# Designing a minibinder against an Actinomycetes aspartate/tyrosine/aromatic aminotransferase

Target sequence: MDALDILRDTASRPLESLRAIADRITPANLNLHPAGHDNSIAWLLWHTGREIDVQLAHLTGGDELWHAQGFRDRSGLGRAGDAIGYGHSPDEARAIAVDDASVLVDYVAGCVDALLAYLDTLSEADLDDVVDDNWDPPVTRGVRLVSIIDDAAQHIAQAAYVTGMPTDTSPPSP

Starting binder: SRRERRAKFRRRFKKELAKVTDPDLTDSQKMDKALYYLAPPSGDFVEATGLTEAEIREVAADAVAEANR

Co-folded model of the target and the binder:
């Protein structure tokens, strides 16, 4: 087992986790803001796909799947979906709502598959290449890949947590 | 100093912003994408820059507005 085998295993886990919870994502909770929190399950899945897609396109010089494979159009999100979600205001986060979870599940799946395909193009030595010299120490390809995977794992775990929450969190009006 | 940290972040952000060539993005979306190109190794801009979240967004938004002039 080399470093690329480890990266492939860890990169696949967010998608496996998403597939394991997919039956618990329902019309009742998909766009819900539990306890008034702005990030719905829809936001979490969208963000996961977007962060993989944008950062992978940056690494490869290729096109984002969001546009190139029609996920933007299928999502119905329009321009709101072209963001990634960093520092979203409450209104921006709440605008990420979709009619059907399947478009976002498919999008995350496509993004993880593209990430795995990218890993298959690499040798272990490629992981030491500097891809971003803005930081000290500079960011290597390996470190950037770990960051992409970690972000995906965290947000899918948050989605999994939300699937276990009550669907009615609004207090009664006086 | 805080002024030096802001200037350093602004220079780095502008470098990554120049790589955002997508047509039809809003200023907010350009900023968002450039921040993801710039992402620090920890994933934590506050820790990596010594700036607050509000300062990071302020400096980035100003740089995007400047680039559009």
């Amino acid at each position: 087992m080399d470093a690329l085998d480890i990266l492939r295993d860890t990169a696949s886990r967010p998608l496996e986790s998403l597939r394991a919870i997919a039956d618990r994502i329902t019309p009742a909770n998909l766009n819900l803001h539990p306890a008034g929190h702005d990030n719905s399950i829809a936001w979490l899945l969208w963000h996961t796909g977007r962060e993989i897609d944008v950062q992978l396109a940056h690494l490869t010089g290729g096109d984002e799947l969001w546009h190139a494979q029609g996920f933007r159009d299928r999502s119905g999100l329009g321009r709101a979906g072209d963001a990634i979600g960093y520092g979203h205001s409450p209104d921006e986060a709440r605008a990420i709502a979709v009619d059907d979870a399947s478009v976002l599940v498919d999008y995350v799946a496509g993004c993880v598959d593209a990430l795995l395909a990218y890993l298959d193009t690499l040798s272990e030595a490629d992981l030491d290449d500097v891809v971003d010299d803005n930081w000290d120490p500079p960011v290597t390809r390996g470190v950037r890949l770990v960051s992409i995977i970690d972000d995906a794992a965290q947000h899918i775990a948050q989605a999994a947590y939300v699937t276990g929450m009550p669907t009615d969190t609004s207090p009664p009006s006086p | 100093s805080r002024r030096e940290r802001r200037a350093k972040f602004r220079r780095r952000f502008k470098k990554e912003l120049a790589k955002v060539t997508d047509p039809d993005l809003t200023d907010s979306q350009k900023m968002d994408k450039a921040l993801y190109y710039l992402a620090p190794p920890s994933g934590d801009f506050v820790e990596a820059t010594g700036l607050t979240e509000a300062e990071i967004r302020e400096v980035a938004a100003d740089a995007v507005a400047e680039a559009n002039r």

Every structure and outcome here is a computer prediction, and none was measured at the bench.

## Leu35→Phe

Leu35, in the binder's second helix, rested against target Tyr86. Predicted binding verdict for Phe here: steady. The ring met the same tyrosine and added no partners, so either hydrophobic side chain seemed adequate. The starting design remained the incumbent.

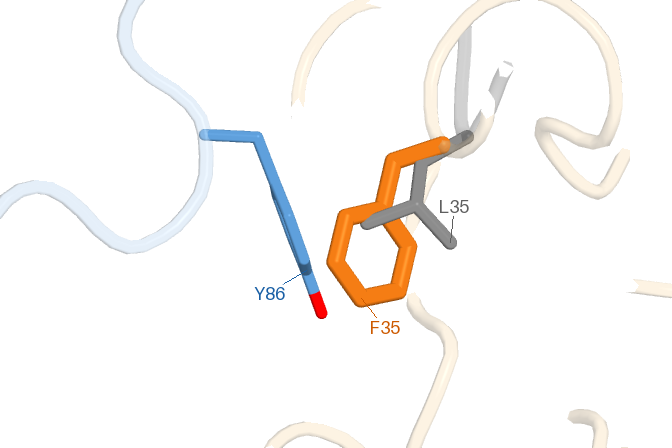
Leu35→Phe beside target Tyr86, with the old side chain gray, the new one orange and target residues blue. Dashes in these pictures mark polar contacts in a single prediction; a bond that most other predictions lack is treated as absent in the text.

## Arg12→Gln and Glu16→Gly

Both first-helix residues hydrogen-bonded to target Asn134, and Glu16 also sat near the like-charged target Asp132. I'd call this pair a loser for predicted binding. The binder could no longer be placed reliably. Glycine may have cost a hydrogen bond and loosened the helix, though it was not tested alone.

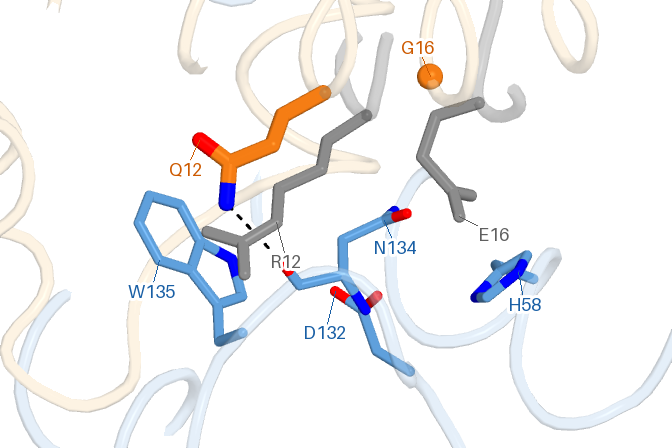
Arg12→Gln and Glu16→Gly with target His58, Asp132, Asn134 and Trp135.

## Asp32→Thr

Asp32, in the second helix, hydrogen-bonded to the backbone of target loop residues Ile84, Gly85 and Tyr86. With Thr there, the modelled complex weakened, and its arrangement became uncertain. A short, β-branched side chain probably fitted this loop poorly, and it is also less comfortable in a helix.

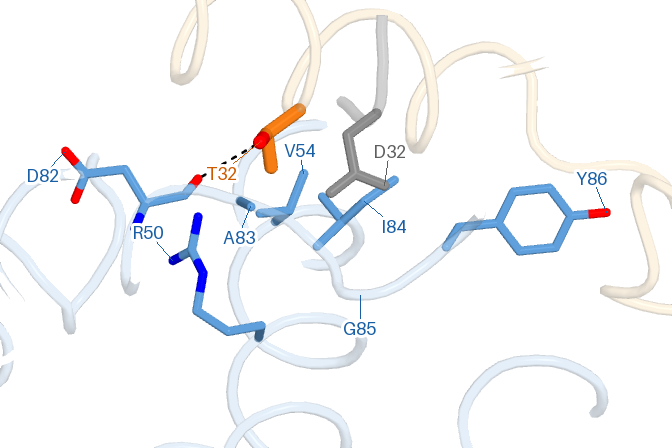
Asp32→Thr near target Ile84, Gly85 and Tyr86.

## Arg12→Gln and Leu38→Met

Arg12 bonded to the backbone of target Asn134, while Leu38, in the second helix, lay against target Asn134 and Trp135. This variant was predicted to gain affinity and became the incumbent.

Both new residues kept those contacts, and binder Tyr37 gained a backbone hydrogen bond to target Arg144. Flexible methionine may have settled better against the tryptophan, but the replacements arrived together.

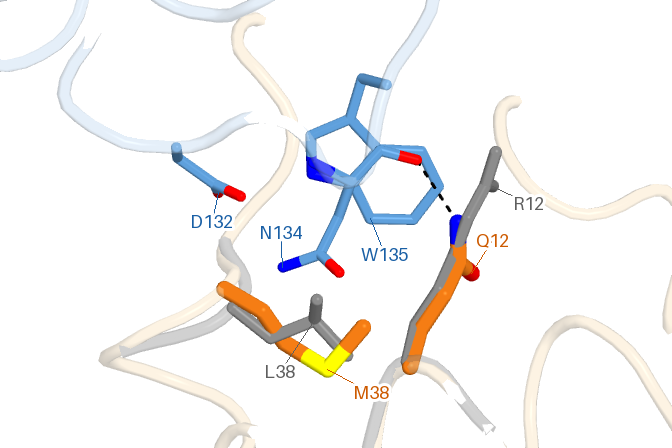
Leu38→Met and Arg12→Gln with target Asp132, Asn134 and Trp135.

## Lys19→Arg and Ala48→Thr

Lys19, in the first helix, grazed target His58, and Ala48, in the third, touched target Trp135. The sequence containing both replacements bound more loosely in the model. Arg19 added hydrogen bonds to His58 and Thr48 still met Trp135, but binder Met38 lost target Asn134. Threonine may have crowded the tryptophan; the new bonds brought no net gain.

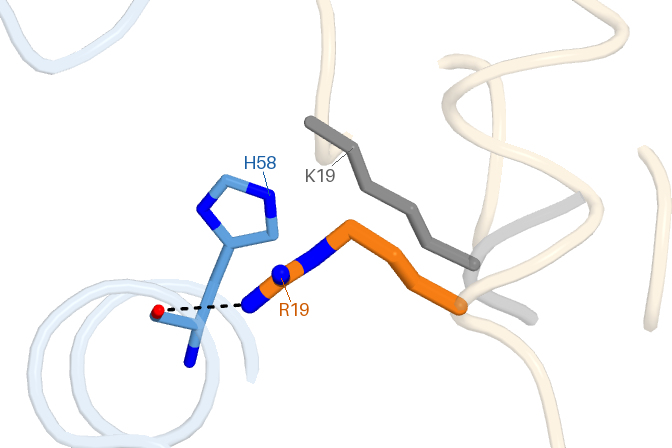
Lys19→Arg beside target His58.

## Asp32→Ala and Pro41→Tyr

Asp32 held the target's Ile84–Tyr86 backbone, and binder loop residue Pro41 touched target Val139 and Val143. Predicted verdict: much worse, with no dependable docking arrangement. Alanine cannot make aspartate's side-chain hydrogen bonds, and tyrosine trades proline's rigidity for bulk. Either could have contributed.

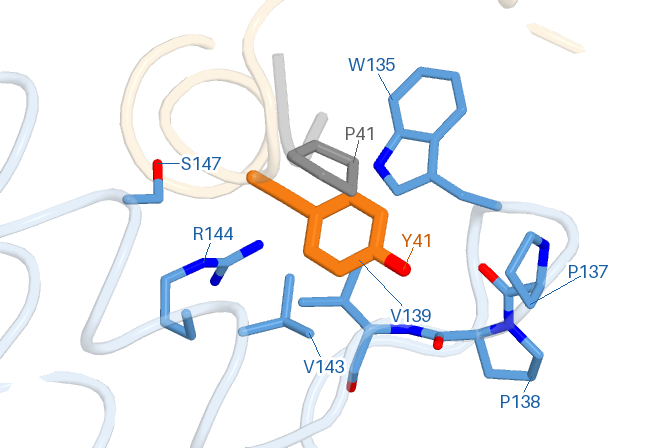
Pro41→Tyr, overlaid on the earlier design's pose, near target Trp135, Val139 and Val143.

## Leu25→Tyr

Leu25, in the loop before the second helix, only brushed target Asp82. I'd count Tyr as a loss for predicted binding. It found no lasting partner, and binder Lys33 slipped off target Val54 and Ile84, suggesting that the larger ring disturbed how the helix sat.

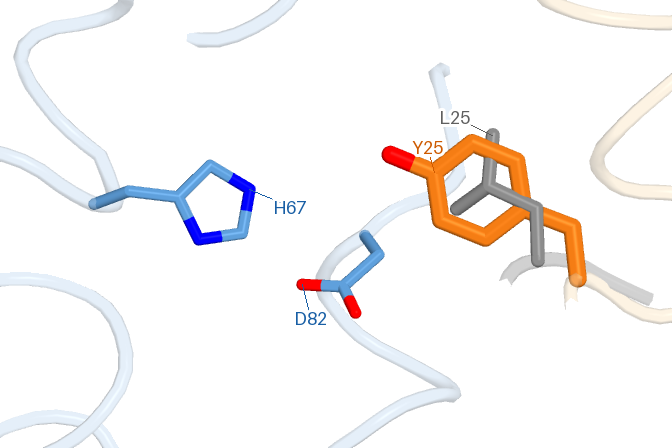
Leu25→Tyr with target His67 and Asp82.

## Tyr37→Thr and Ala39→Phe

Tyr37 covered target Val54 and His58, and both it and binder loop residue Ala39 bonded through their backbones to target Arg144. Owing to these replacements, the predicted complex weakened. Phe39 reached target Tyr86, but Thr37 kept only His58. Threonine was probably too small to span the patch the ring had covered.

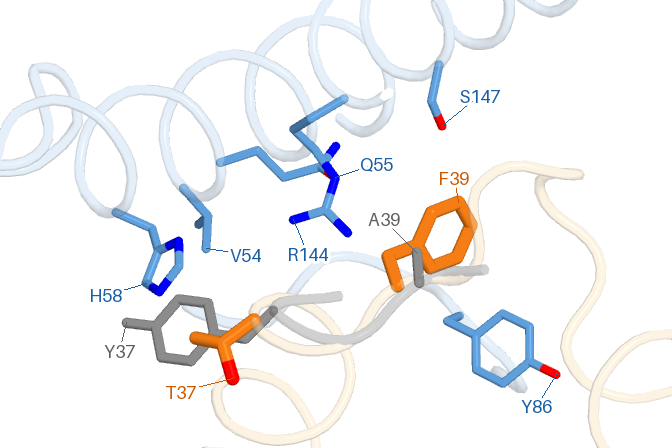
Ala39→Phe and Tyr37→Thr among target Val54, His58, Tyr86 and Arg144.

## Thr26→Trp and Tyr37→Ser

Binder loop residue Thr26 leaned on target Arg79, while Tyr37 bridged target Val54 and His58. This variant was expected to lose affinity. Trp26 found no extra partners, and Ser37, like threonine, gave up Val54 and the bond to target Arg144. The repeated pattern pointed toward a need for the ring, although neither design isolated it.

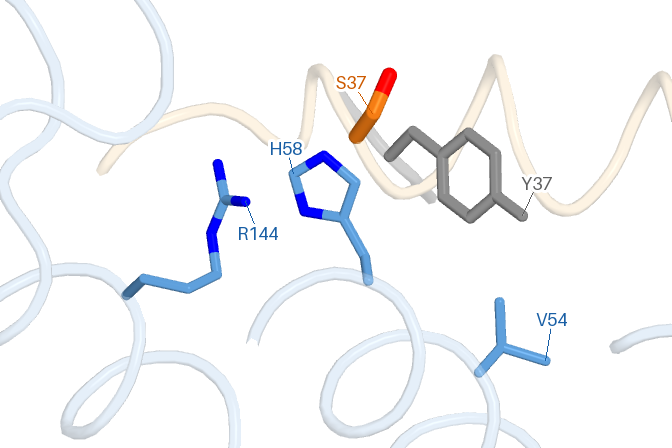
Tyr37→Ser with target Val54, His58 and Arg144.

## Asp32→Met and Phe45→Leu

Asp32 bonded to the target's Ile84–Tyr86 loop, and third-helix Phe45 touched target Tyr86 and Trp135. The resulting sequence bound about as tightly in the prediction, so the incumbent stayed.

Met32 lost the hydrogen bonds but lay against Tyr86, and Leu45 kept Trp135. Aspartate was therefore not indispensable. A long hydrophobic side chain may have compensated in a way that Thr and Ala could not.

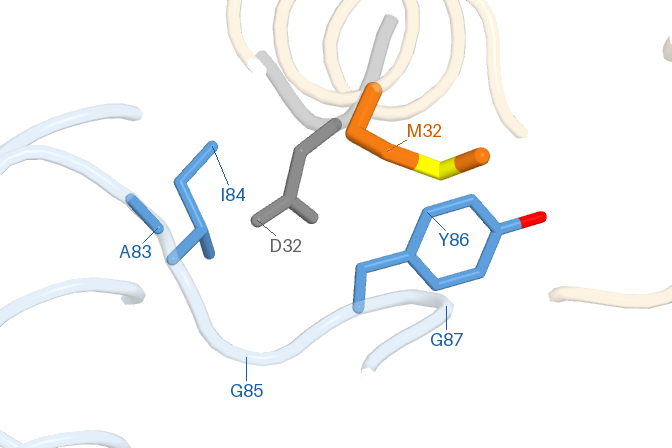
Asp32→Met along target Ala83 to Gly87.

## Gln12→Ile

Gln12 touched target Asn134 and hydrogen-bonded to its backbone. Computed verdict for Ile: binding worsened. It kept the touch but lost the bond, and binder Met38 also left Asn134. This position seemed to need a hydrogen-bond donor, which both Arg and Gln supplied.

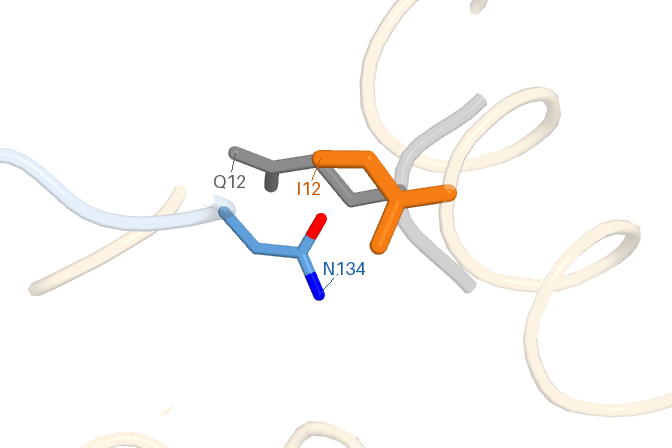
Gln12→Ile beside target Asn134.

## Ser28→Lys

Ser28, early in the second helix, scarcely reached target Glu92. I'd call Lys a big winner for predicted binding, and it joined the incumbent.

Lys28 formed a salt bridge with Glu92 and a hydrogen bond to the backbone of target Gly87. Its length and positive charge likely let it serve both partners, outweighing binder Asp32's lost contacts with target Ile84.

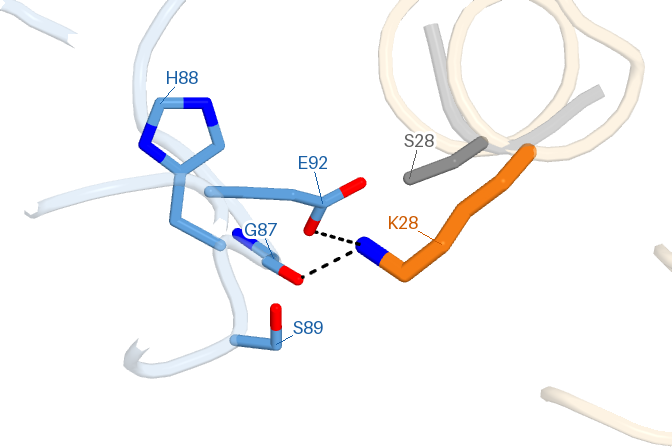
Ser28→Lys with target Gly87, His88, Ser89 and Glu92.

## Gln12→Arg and Met31→Leu

Gln12 hydrogen-bonded to target Asn134, whereas second-helix Met31 had no consistent target partner. With both replaced, the modelled complex held about as before, and neither was kept. Arg12 retained the backbone bond and Leu31 stayed out of contact. This hinted that Met38 had mattered more than Gln12 in their joint gain.

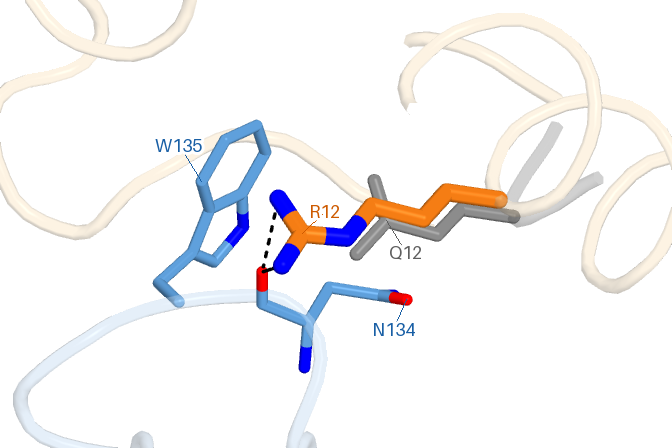
Gln12→Arg with target Asn134 and Trp135.

## Leu25→Ile and Phe45→Leu

In the incumbent, Leu25 touched target Asp82 and Phe45 touched target Trp135. The variant was predicted to keep roughly the same affinity and was not carried forward. Both contacts survived, suggesting that a medium-sized aliphatic side chain sufficed at each position.

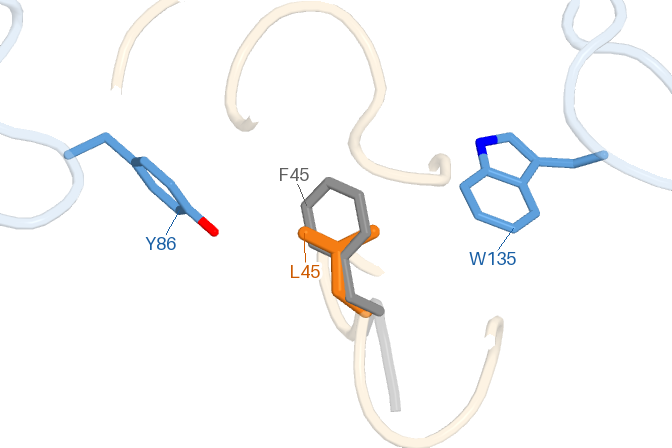
Phe45→Leu with target Tyr86 and Trp135.

## Lys28→Ser and Gln29→Leu

Lys28 engaged target Glu92 and Gly87, and its neighbor Gln29 bonded to the backbone of target Arg79. The sequence with Ser and Leu bound far more loosely in the model. The salt bridge and both hydrogen bonds vanished, though Leu29 met target Asp82 and Ala83. Given lysine's earlier effect alone, its removal probably explained much of the drop.

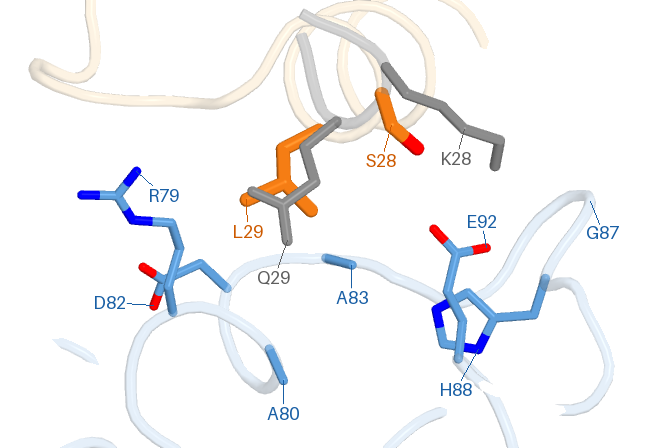
Gln29→Leu and Lys28→Ser near target Arg79, Asp82, Ala83, Gly87 and Glu92.

## Lys33→Ala and Tyr37→Pro

Second-helix Lys33 formed a salt bridge with target Glu64 and touched target Val54 and Ile84, while Tyr37 covered target Val54 and His58. Predicted verdict: binding worsened sharply. The model found no trustworthy placement. The pair removed a charge and a ring, and proline may also have distorted the helix.

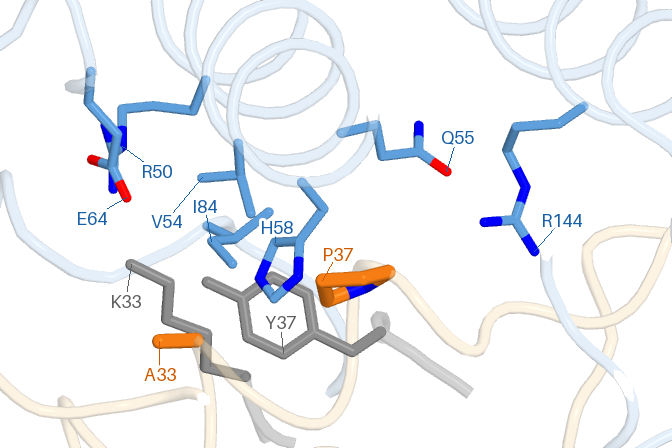
Tyr37→Pro and Lys33→Ala near target Val54, His58, Glu64 and Ile84.

## Lys19→Gly and Arg57→Leu

Lys19 made only glancing contact with target His58, as did fourth-helix Arg57 with target Tyr86 and Gly87. I'd call this pair a winner for predicted binding, and it became the incumbent. Gly19 had no regular partner, while Leu57 settled against Tyr86. That hydrophobic contact was a plausible cause, but glycine's share was not separated.

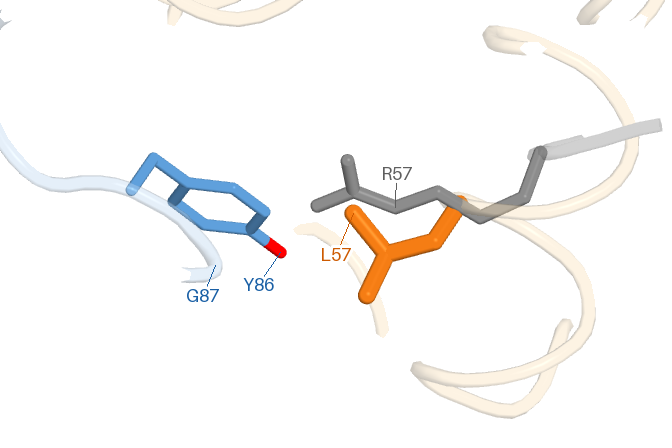
Arg57→Leu beside target Tyr86 and Gly87.

## What the target wants

The best design carried Arg12→Gln, Lys19→Gly, Ser28→Lys, Leu38→Met and Arg57→Leu. It was predicted to bind far better than the start, with a confidently modelled interface.

Final binder: SRRERRAKFRRQFKKELAGVTDPDLTDKQKMDKALYYMAPPSGDFVEATGLTEAEILEVAADAVAEANR

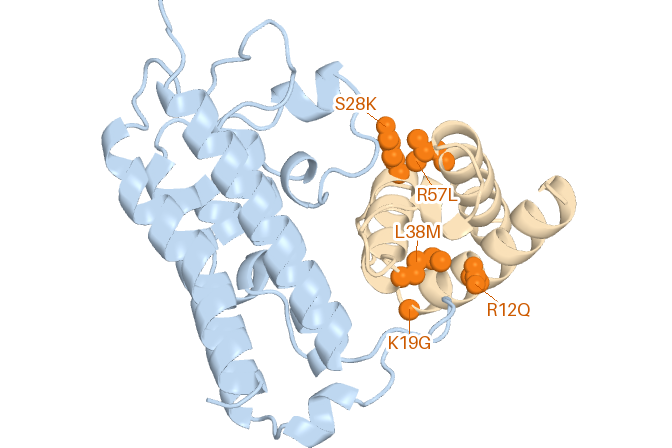
The final complex, with the target pale blue, the binder pale orange and side chains that differ from the start as orange spheres.

The predictions favored a long, positive side chain at binder position 28, reaching target Glu92 and Gly87, and a hydrogen-bond donor at 12 for target Asn134. At 32 they favored Asp against the target's Ile84–Tyr86 backbone, with Met tolerated alongside Leu45.

They also favored hydrophobic cover for two target rings: binder Leu or Phe at 35 and Leu57 on Tyr86, and binder Met38 and Phe or Leu at 45 on Trp135. Binder Tyr37 over target Val54 and His58, and binder Lys33 opposite target Glu64, looked worth keeping, though each changed only in pairs. Binder Tyr36 made broad contact but was never varied.

The single replacements to avoid were Ile at 12, Tyr at 25 and Thr at 32. Paired designs also argued against Ser at 28, Ala at 32, and small residues or proline at 37.